The target is an ATP-binding protein from Mycobacteriaceae.

Target sequence: MTSSDRSVELIVAASPESLAVLRTLVAAVAAFEDFDLDAIADIRLAVDEACTGLVRAAVPGSSLRVVVDPSNDAVVIRASATCVADDSRGSAVVKPDSFGWHVLNSLADEVSTFADEPAIDGTQVLGVSLTSRRVSLQR

Starting minibinder sequence: SLTVEEMIRILEEHPDYARKFERLLRRMVKAGGDAQIARILEAAQAGDFRRMMELMAERFPNGSGLDFLSLFIQLLIAFNQ

The predicted pose of the binder on its target:
Amino acid sequence: MTSSDRSVELIVAASPESLAVLRTLVAAVAAFEDFDLDAIADIRLAVDEACTGLVRAAVPGSSLRVVVDPSNDAVVIRASATCVADDSRGSAVVKPDSFGWHVLNSLADEVSTFADEPAIDGTQVLGVSLTSRRVSLQR
Amino acid sequence: SLTVEEMIRILEEHPDYARKFERLLRRMVKAGGDAQIARILEAAQAGDFRRMMELMAERFPNGSGLDFLSLFIQLLIAFNQ
Repeated sequence: MTSSDRSVELIVAASPESLAVLRTLVAAVAAFEDFDLDAIADIRLAVDEACTGLVRAAVPGSSLRVVVDPSNDAVVIRASATCVADDSRGSAVVKPDSFGWHVLNSLADEVSTFADEPAIDGTQVLGVSLTSRRVSLQR
Repeated sequence: SLTVEEMIRILEEHPDYARKFERLLRRMVKAGGDAQIARILEAAQAGDFRRMMELMAERFPNGSGLDFLSLFIQLLIAFNQ
């Protein structure tokens, strides 16, 4: 994992109430990084969709970790939470071909998911990585 | 979480919210959405929100589409405060 000097990390309770704080932070970072208002709205919606999925899967009482990592060409957003491990589905937070998957792919230039090795206590860190390029002619 | 009837009422009363959702649907179709997503867009363009939601439930049967629409509307209400 590579982070720039300008990356911002937020750790909040993995609950719906925390999403308001996250929306504000992500919008502020994108505005500081010179994204226009349409791009900021897209980034907010994508982050909100990804993090809602993580909150639903998260172990109660756990945290949601979001890293906003801007670079010259793009912003990369990585969101993760500790979730109950579920061997039956490969632990995809954003299920392929779901409505949310289509939303994320329409708003971000790249979308990927990741999963750490399950822990002995039956939990697993799951995450989503979103990349939005600074110049988007597809808006 | 908003019910289907609440979502229809809000979209009928707030054409700007409906247009924002339509814009999202157009981007989804452009980004490689299938024929069923295109039909959802057509219903949205016609202002037939009940049909739009029926088609969403058909294409996304686990409720992911209607759950998203509920959150999308609530976000727009909050954002316009």

Nothing here was measured: the structures and outcomes are all computed predictions.

## Variant 1: Phe60Leu

Changing the binder's Phe60 to leucine was predicted to be severely damaging. In the starting design, this loop residue rested against target Ser98, Phe99 and His102. With leucine, the binder could not be placed reliably on the target. Leucine is still hydrophobic, so the size or flat shape of the ring probably mattered.

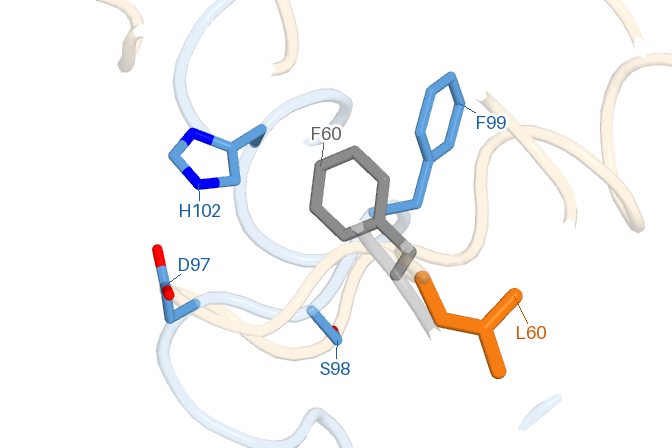
Phe60Leu laid onto the parent's pose, with the old side chain in gray, the new one in orange and target Asp97, Ser98, Phe99 and His102 in blue. In every panel, a dashed line is a polar contact in that particular model; some don't hold up in repeat predictions, and the text doesn't count them.

## Variant 2: Phe60Asn

Phe60Asn, at the same loop position, ranked far worse than the parent sequence. Again, no dependable binding arrangement emerged. A small polar amide is presumably a poor substitute for a ring lying against target Phe99 and His102.

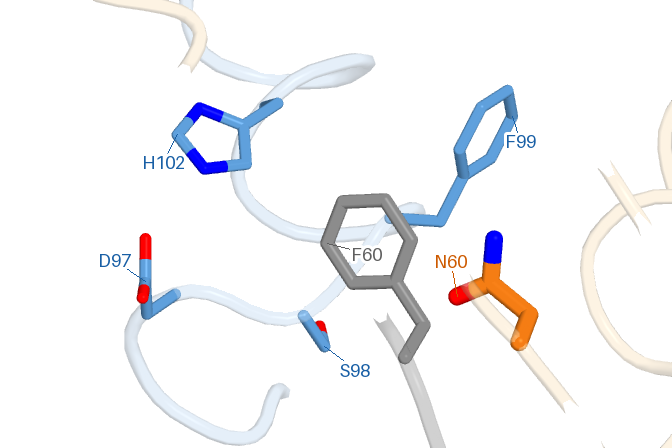
Phe60Asn beside target Asp97, Ser98, Phe99 and His102.

## Variant 3: Arg27Lys

In the binder's second helix, Arg27Lys was computed to be highly favorable. Arginine had formed a salt bridge with target Asp42, hydrogen-bonded to the backbone of Ser106 and leaned on Leu107. Lysine kept only the salt bridge, so the contacts do not explain the large gain. This variant became the parent sequence.

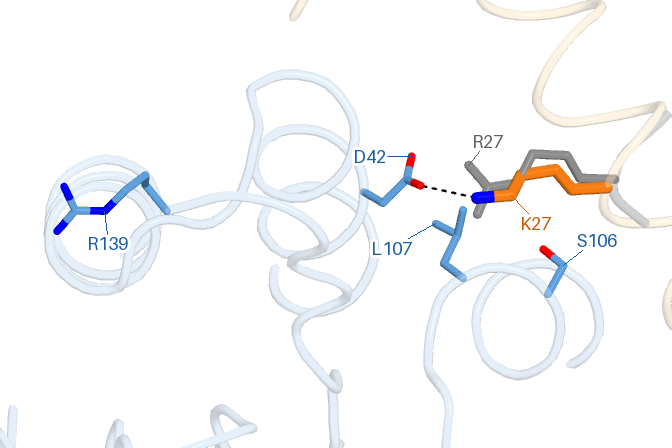
Arg27Lys with target Asp42, Ser106, Leu107 and Arg139.

## Variant 4: Ala31Thr and Phe60Leu

Combining Ala31Thr in helix 2 with Phe60Leu in the loop was predicted to be strongly deleterious. Binder Ala31 had sat against target Ser106, and the variant had no convincing fit to the target. Phe60Leu had already been very costly alone, so the result says little about threonine.

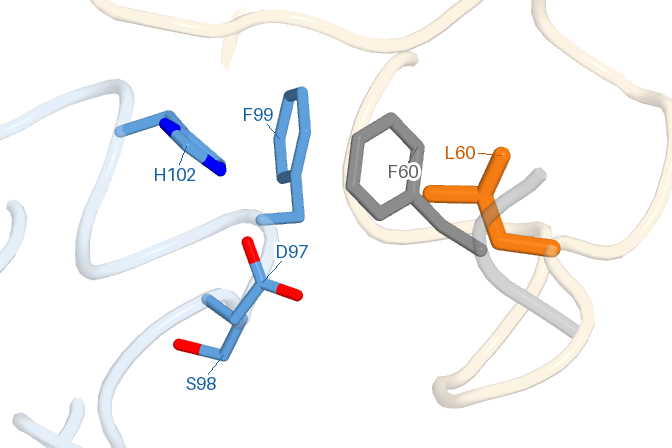
The Phe60Leu change near target Asp97, Ser98, Phe99 and His102.

## Variant 5: Leu25Trp and Ala31Glu

Two helix 2 changes, Leu25Trp and Ala31Glu, together ranked far below the parent sequence. Leu25 had only grazed target Phe99, while Ala31 lay against target Ser106. The variant's placement was too uncertain to reveal new contacts. Tryptophan may have been too bulky, or glutamate too long and charged for alanine's space, but their effects cannot be separated.

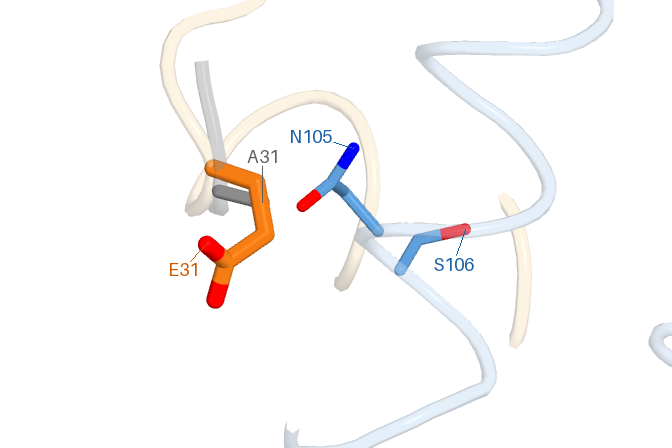
Ala31Glu next to target Asn105 and Ser106.

## Variant 6: Leu24Phe

On its own, Leu24Phe was computed to be very unfavorable. From helix 2, leucine had nestled against target Val103 and Leu107, whereas phenylalanine left the complex without a trustworthy model. Both side chains are hydrophobic, which suggests a problem of shape: a broad, rigid ring may not fit where a branched chain did.

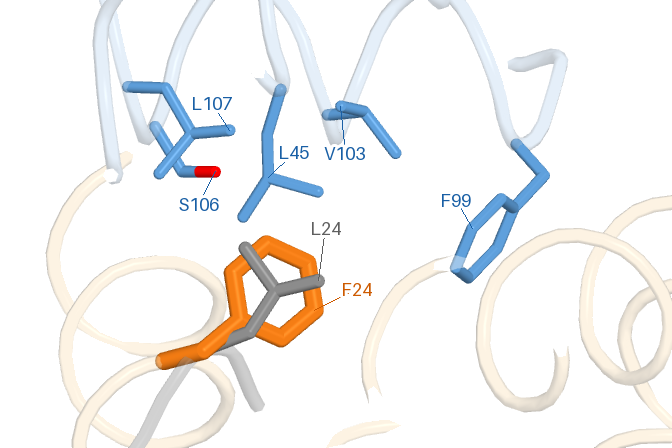
Leu24Phe among target Leu45, Phe99, Val103, Ser106 and Leu107.

## Variant 7: Phe21Met and Phe60Tyr

The variant carrying Phe21Met in helix 2 and Phe60Tyr in the loop ranked much worse. Both original rings had pressed on target Phe99, and with both replaced the binder found no clear position. Losing the ring at 21 or adding a hydroxyl at 60 could each have disturbed this aromatic cluster.

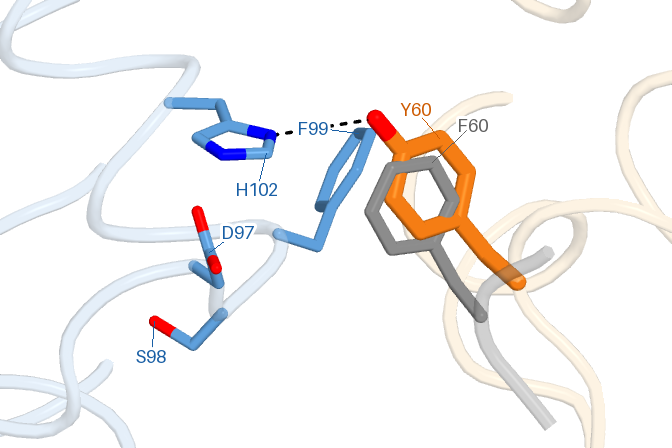
Phe60Tyr alongside target Asp97, Ser98, Phe99 and His102.

## Variant 8: Arg23Tyr and Phe68Trp

Arg23Tyr in helix 2, paired with Phe68Trp in helix 5, was predicted to be deleterious. The binder's Arg23 had made a salt bridge with target Asp42, which tyrosine only brushed. Tryptophan kept Phe68's contacts with target Glu49, Phe99 and Val103 and added a hydrogen bond to Glu49, but no longer reached Leu45.

Elsewhere, binder Ser64 lost its hydrogen bond to the backbone of target Phe99, and binder Phe72 and Leu75 came away from Leu45 and the target's own Arg23, respectively. The larger ring may have displaced helix 5, although the missing salt bridge could also have contributed.

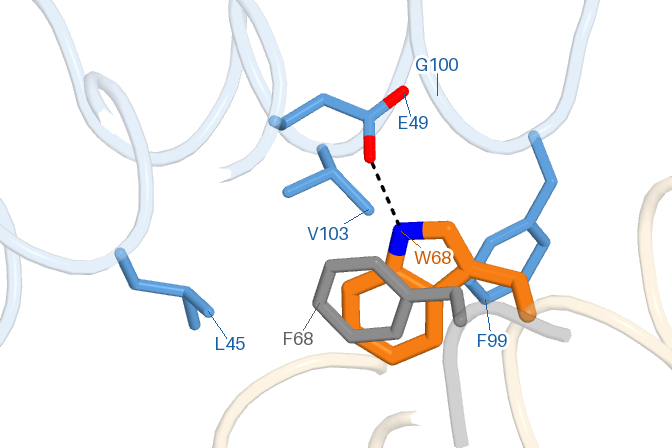
Phe68Trp with target Leu45, Glu49, Phe99, Gly100 and Val103.

## Variant 9: Met28Arg and Phe60Trp

Together, Met28Arg and Phe60Trp were predicted to be highly damaging. In the parent sequence, Met28 of helix 2 lay across target Phe99, His102 and Ser106, sharing the first two with binder Phe60. No credible complex was obtained for the variant. A charge in this packed patch, an oversized ring, or both may have been responsible.

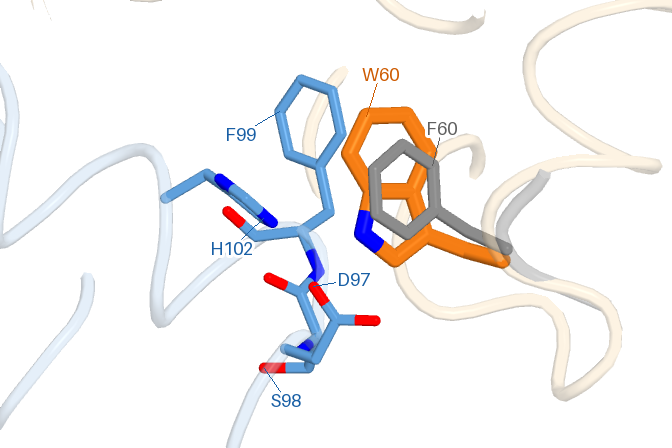
Phe60Trp laid onto the parent's pose, beside target Asp97, Ser98, Phe99 and His102.

## Variant 10: Phe60Lys and Gly65Met

With Phe60Lys in the loop and Gly65Met in helix 5, the design ranked far worse. Gly65 had made only glancing contact with target Phe99, and where the new side chains would sit remained unresolved. Removing the Phe60 ring was plausibly enough to cause the drop, leaving methionine's effect unknown.

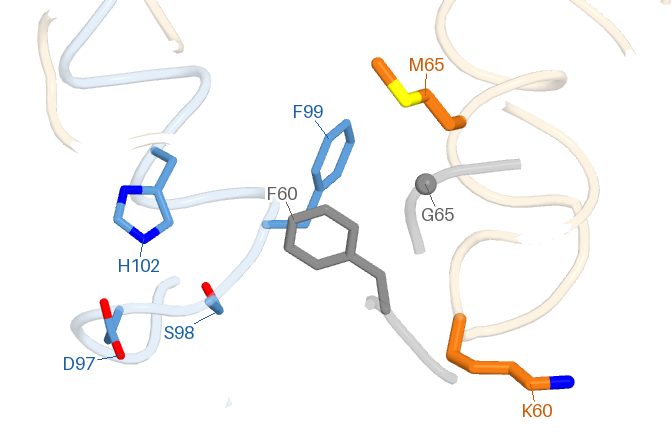
Phe60Lys and Gly65Met near target Asp97, Ser98, Phe99 and His102.

## Variant 11: Ser64Tyr

The single helix 5 change Ser64Tyr was computed to be strongly unfavorable. Serine had hydrogen-bonded to the backbone of target Phe99, and the tyrosine variant could not be positioned with any certainty. Tyrosine also has a hydroxyl, but carries it at the far end of a ring that probably could not fit so close to the target's main chain.

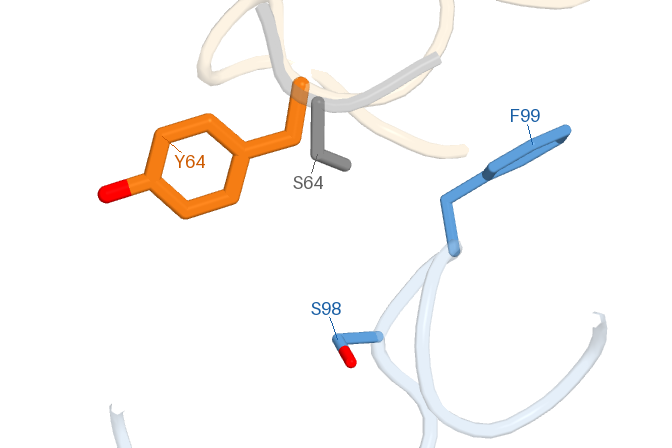
Ser64Tyr beside target Ser98 and Phe99.

## Variant 12: Phe21Asn

Phe21Asn ranked much worse than the parent sequence. The helix 2 phenylalanine had rested on target Phe99, and asparagine gave no reliable bound structure. Because this change came alone, it points to position 21 mattering in its own right, most likely by giving Phe99 a large nonpolar neighbor.

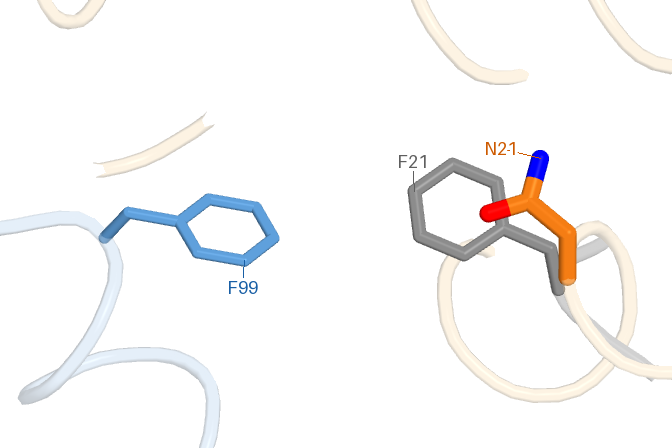
Phe21Asn and target Phe99.

## Variant 13: Asn62Trp and Phe68Tyr

The loop change Asn62Trp, made with Phe68Tyr in helix 5, was predicted to be severely deleterious. Tryptophan lay against target Lys95, which asparagine had scarcely reached. Tyrosine stayed on target Glu49, Phe99 and Val103 but lost Leu45, as tryptophan at 68 had done. That shared loss hints that phenylalanine suited the site better, though neither replacement was tried alone.

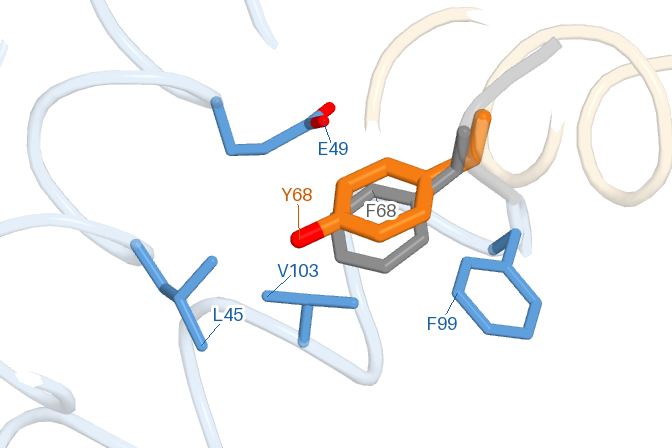
Phe68Tyr among target Leu45, Glu49, Phe99 and Val103.

## Variant 14: Lys27Arg and Met28Thr

Neighboring changes in helix 2, Lys27Arg and Met28Thr, ranked far worse as a pair. Arginine preserved the salt bridge with target Asp42. Threonine still touched target His102 and hydrogen-bonded to Ser106, but lacked methionine's contact with Phe99. Binder Arg59 also gained a hydrogen bond to target His102. Undoing the advantageous Arg27Lys change could account for the decline, so threonine's share is unclear.

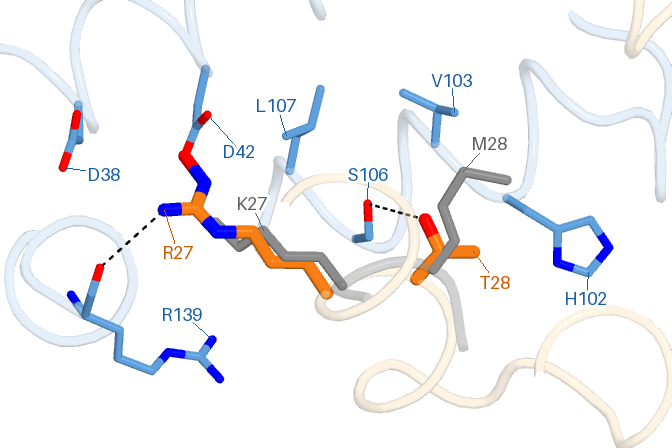
Met28Thr and Lys27Arg with target residues including Asp42, His102, Val103, Ser106 and Leu107.

## Variant 15: Asn62Asp and Phe79Glu

Introducing Asn62Asp in the loop and Phe79Glu in helix 5 was predicted to be beneficial. Aspartate turned a faint contact with target Lys95 into a salt bridge. Glutamate formed another with target Arg44, where phenylalanine had simply leaned against the side chain. Matching these positive charges probably helped, although neither change can be credited separately. Both were carried into the parent sequence.

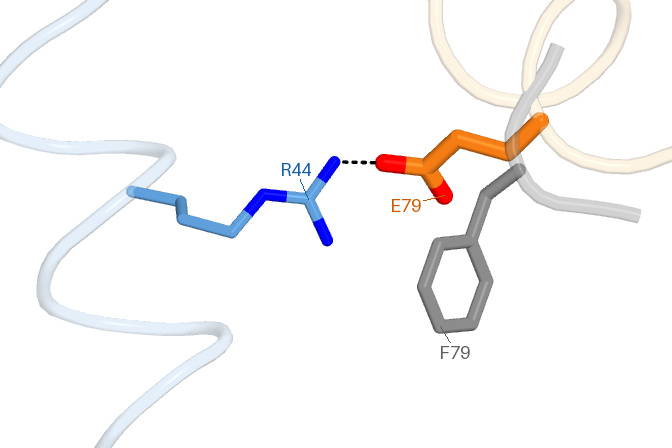
Phe79Glu next to target Arg44.

## Variant 16: Met28Ile

Met28Ile was predicted to be neutral, ranking about level with the parent sequence. Isoleucine retained methionine's contacts with target Phe99, His102 and Ser106 and added Val103, while nearby binder Leu25 settled against Phe99. A hydrophobic side chain of similar size apparently did the same job. The extra contacts brought no clear advantage, and methionine stayed.

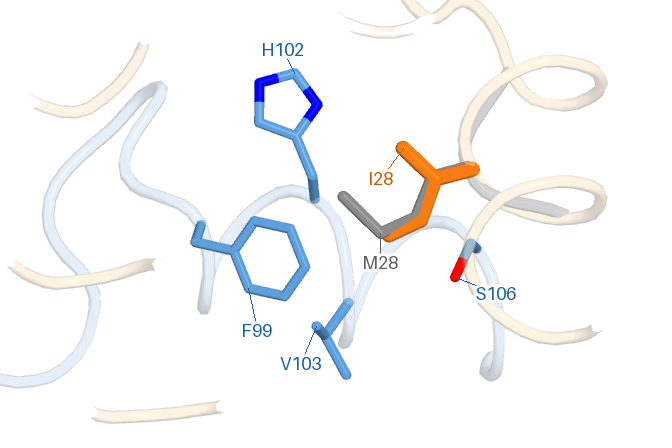
Met28Ile with target Phe99, His102, Val103 and Ser106.

## Variant 17: Leu71Arg

In helix 5, Leu71Arg ranked better than the parent sequence. Leucine had hardly reached target Thr52, whereas arginine lay against it and formed a salt bridge with target Glu49. This brought a positive charge close to target Arg56, but binder Asp67 also gained a salt bridge with that residue. The new pairings seem to have outweighed any repulsion, and the change was kept.

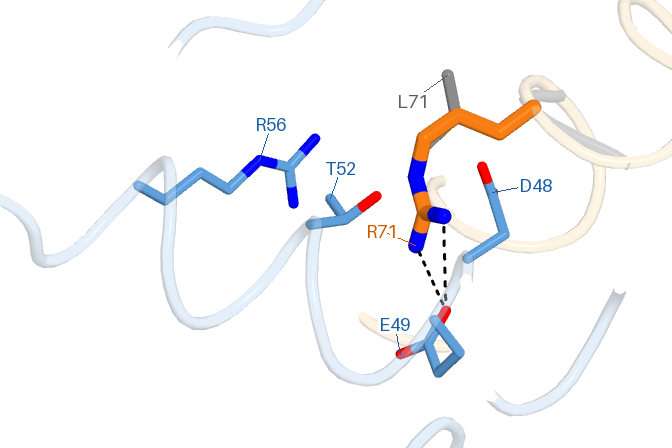
Leu71Arg near target Asp48, Glu49, Thr52 and Arg56.

## The final design

The best design overall was variant 17, which carried Arg27Lys, Asn62Asp, Leu71Arg and Phe79Glu. It ranked far better than the starting sequence, and its interface was predicted with confidence.

Final sequence: SLTVEEMIRILEEHPDYARKFERLLRKMVKAGGDAQIARILEAAQAGDFRRMMELMAERFPDGSGLDFLSRFIQLLIAENQ

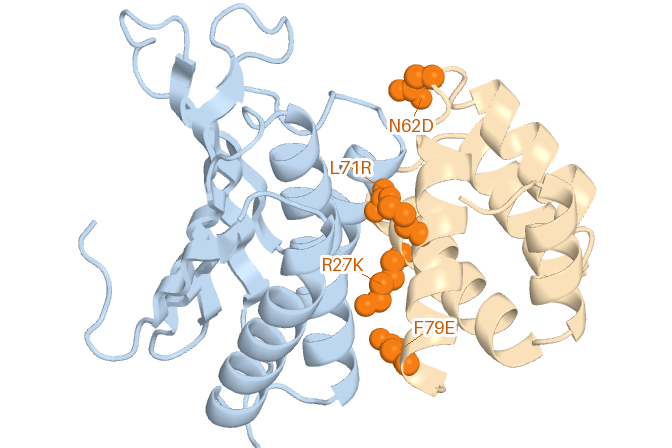
The final complex, with the target in pale blue, the binder in pale orange and the side chains that differ from the start as orange spheres.

## What this target wants from a binder

The predictions favor a closely fitted hydrophobic cluster around target Phe99, His102 and Val103. Single changes gave the clearest support for phenylalanine at binder positions 21 and 60, leucine at 24, and a small, hydrogen-bonding serine at 64. Phe68, which also reached target Leu45, and the small Ala31 look worth keeping, though that evidence came from paired changes. Position 28 accepted either methionine or isoleucine.

Around that cluster, the predictions favor complementary charges: lysine rather than arginine at binder position 27 for target Asp42, arginine at 71 for target Glu49, and acidic residues at 62 and 79, tested together, for target Lys95 and Arg44.

They argue against small or polar replacements for the central rings, and against extra bulk at positions 24 and 64. They also caution against judging a change by added contacts alone, since Met28Ile gained some without ranking better, while Arg27Lys gave some up and ranked far better.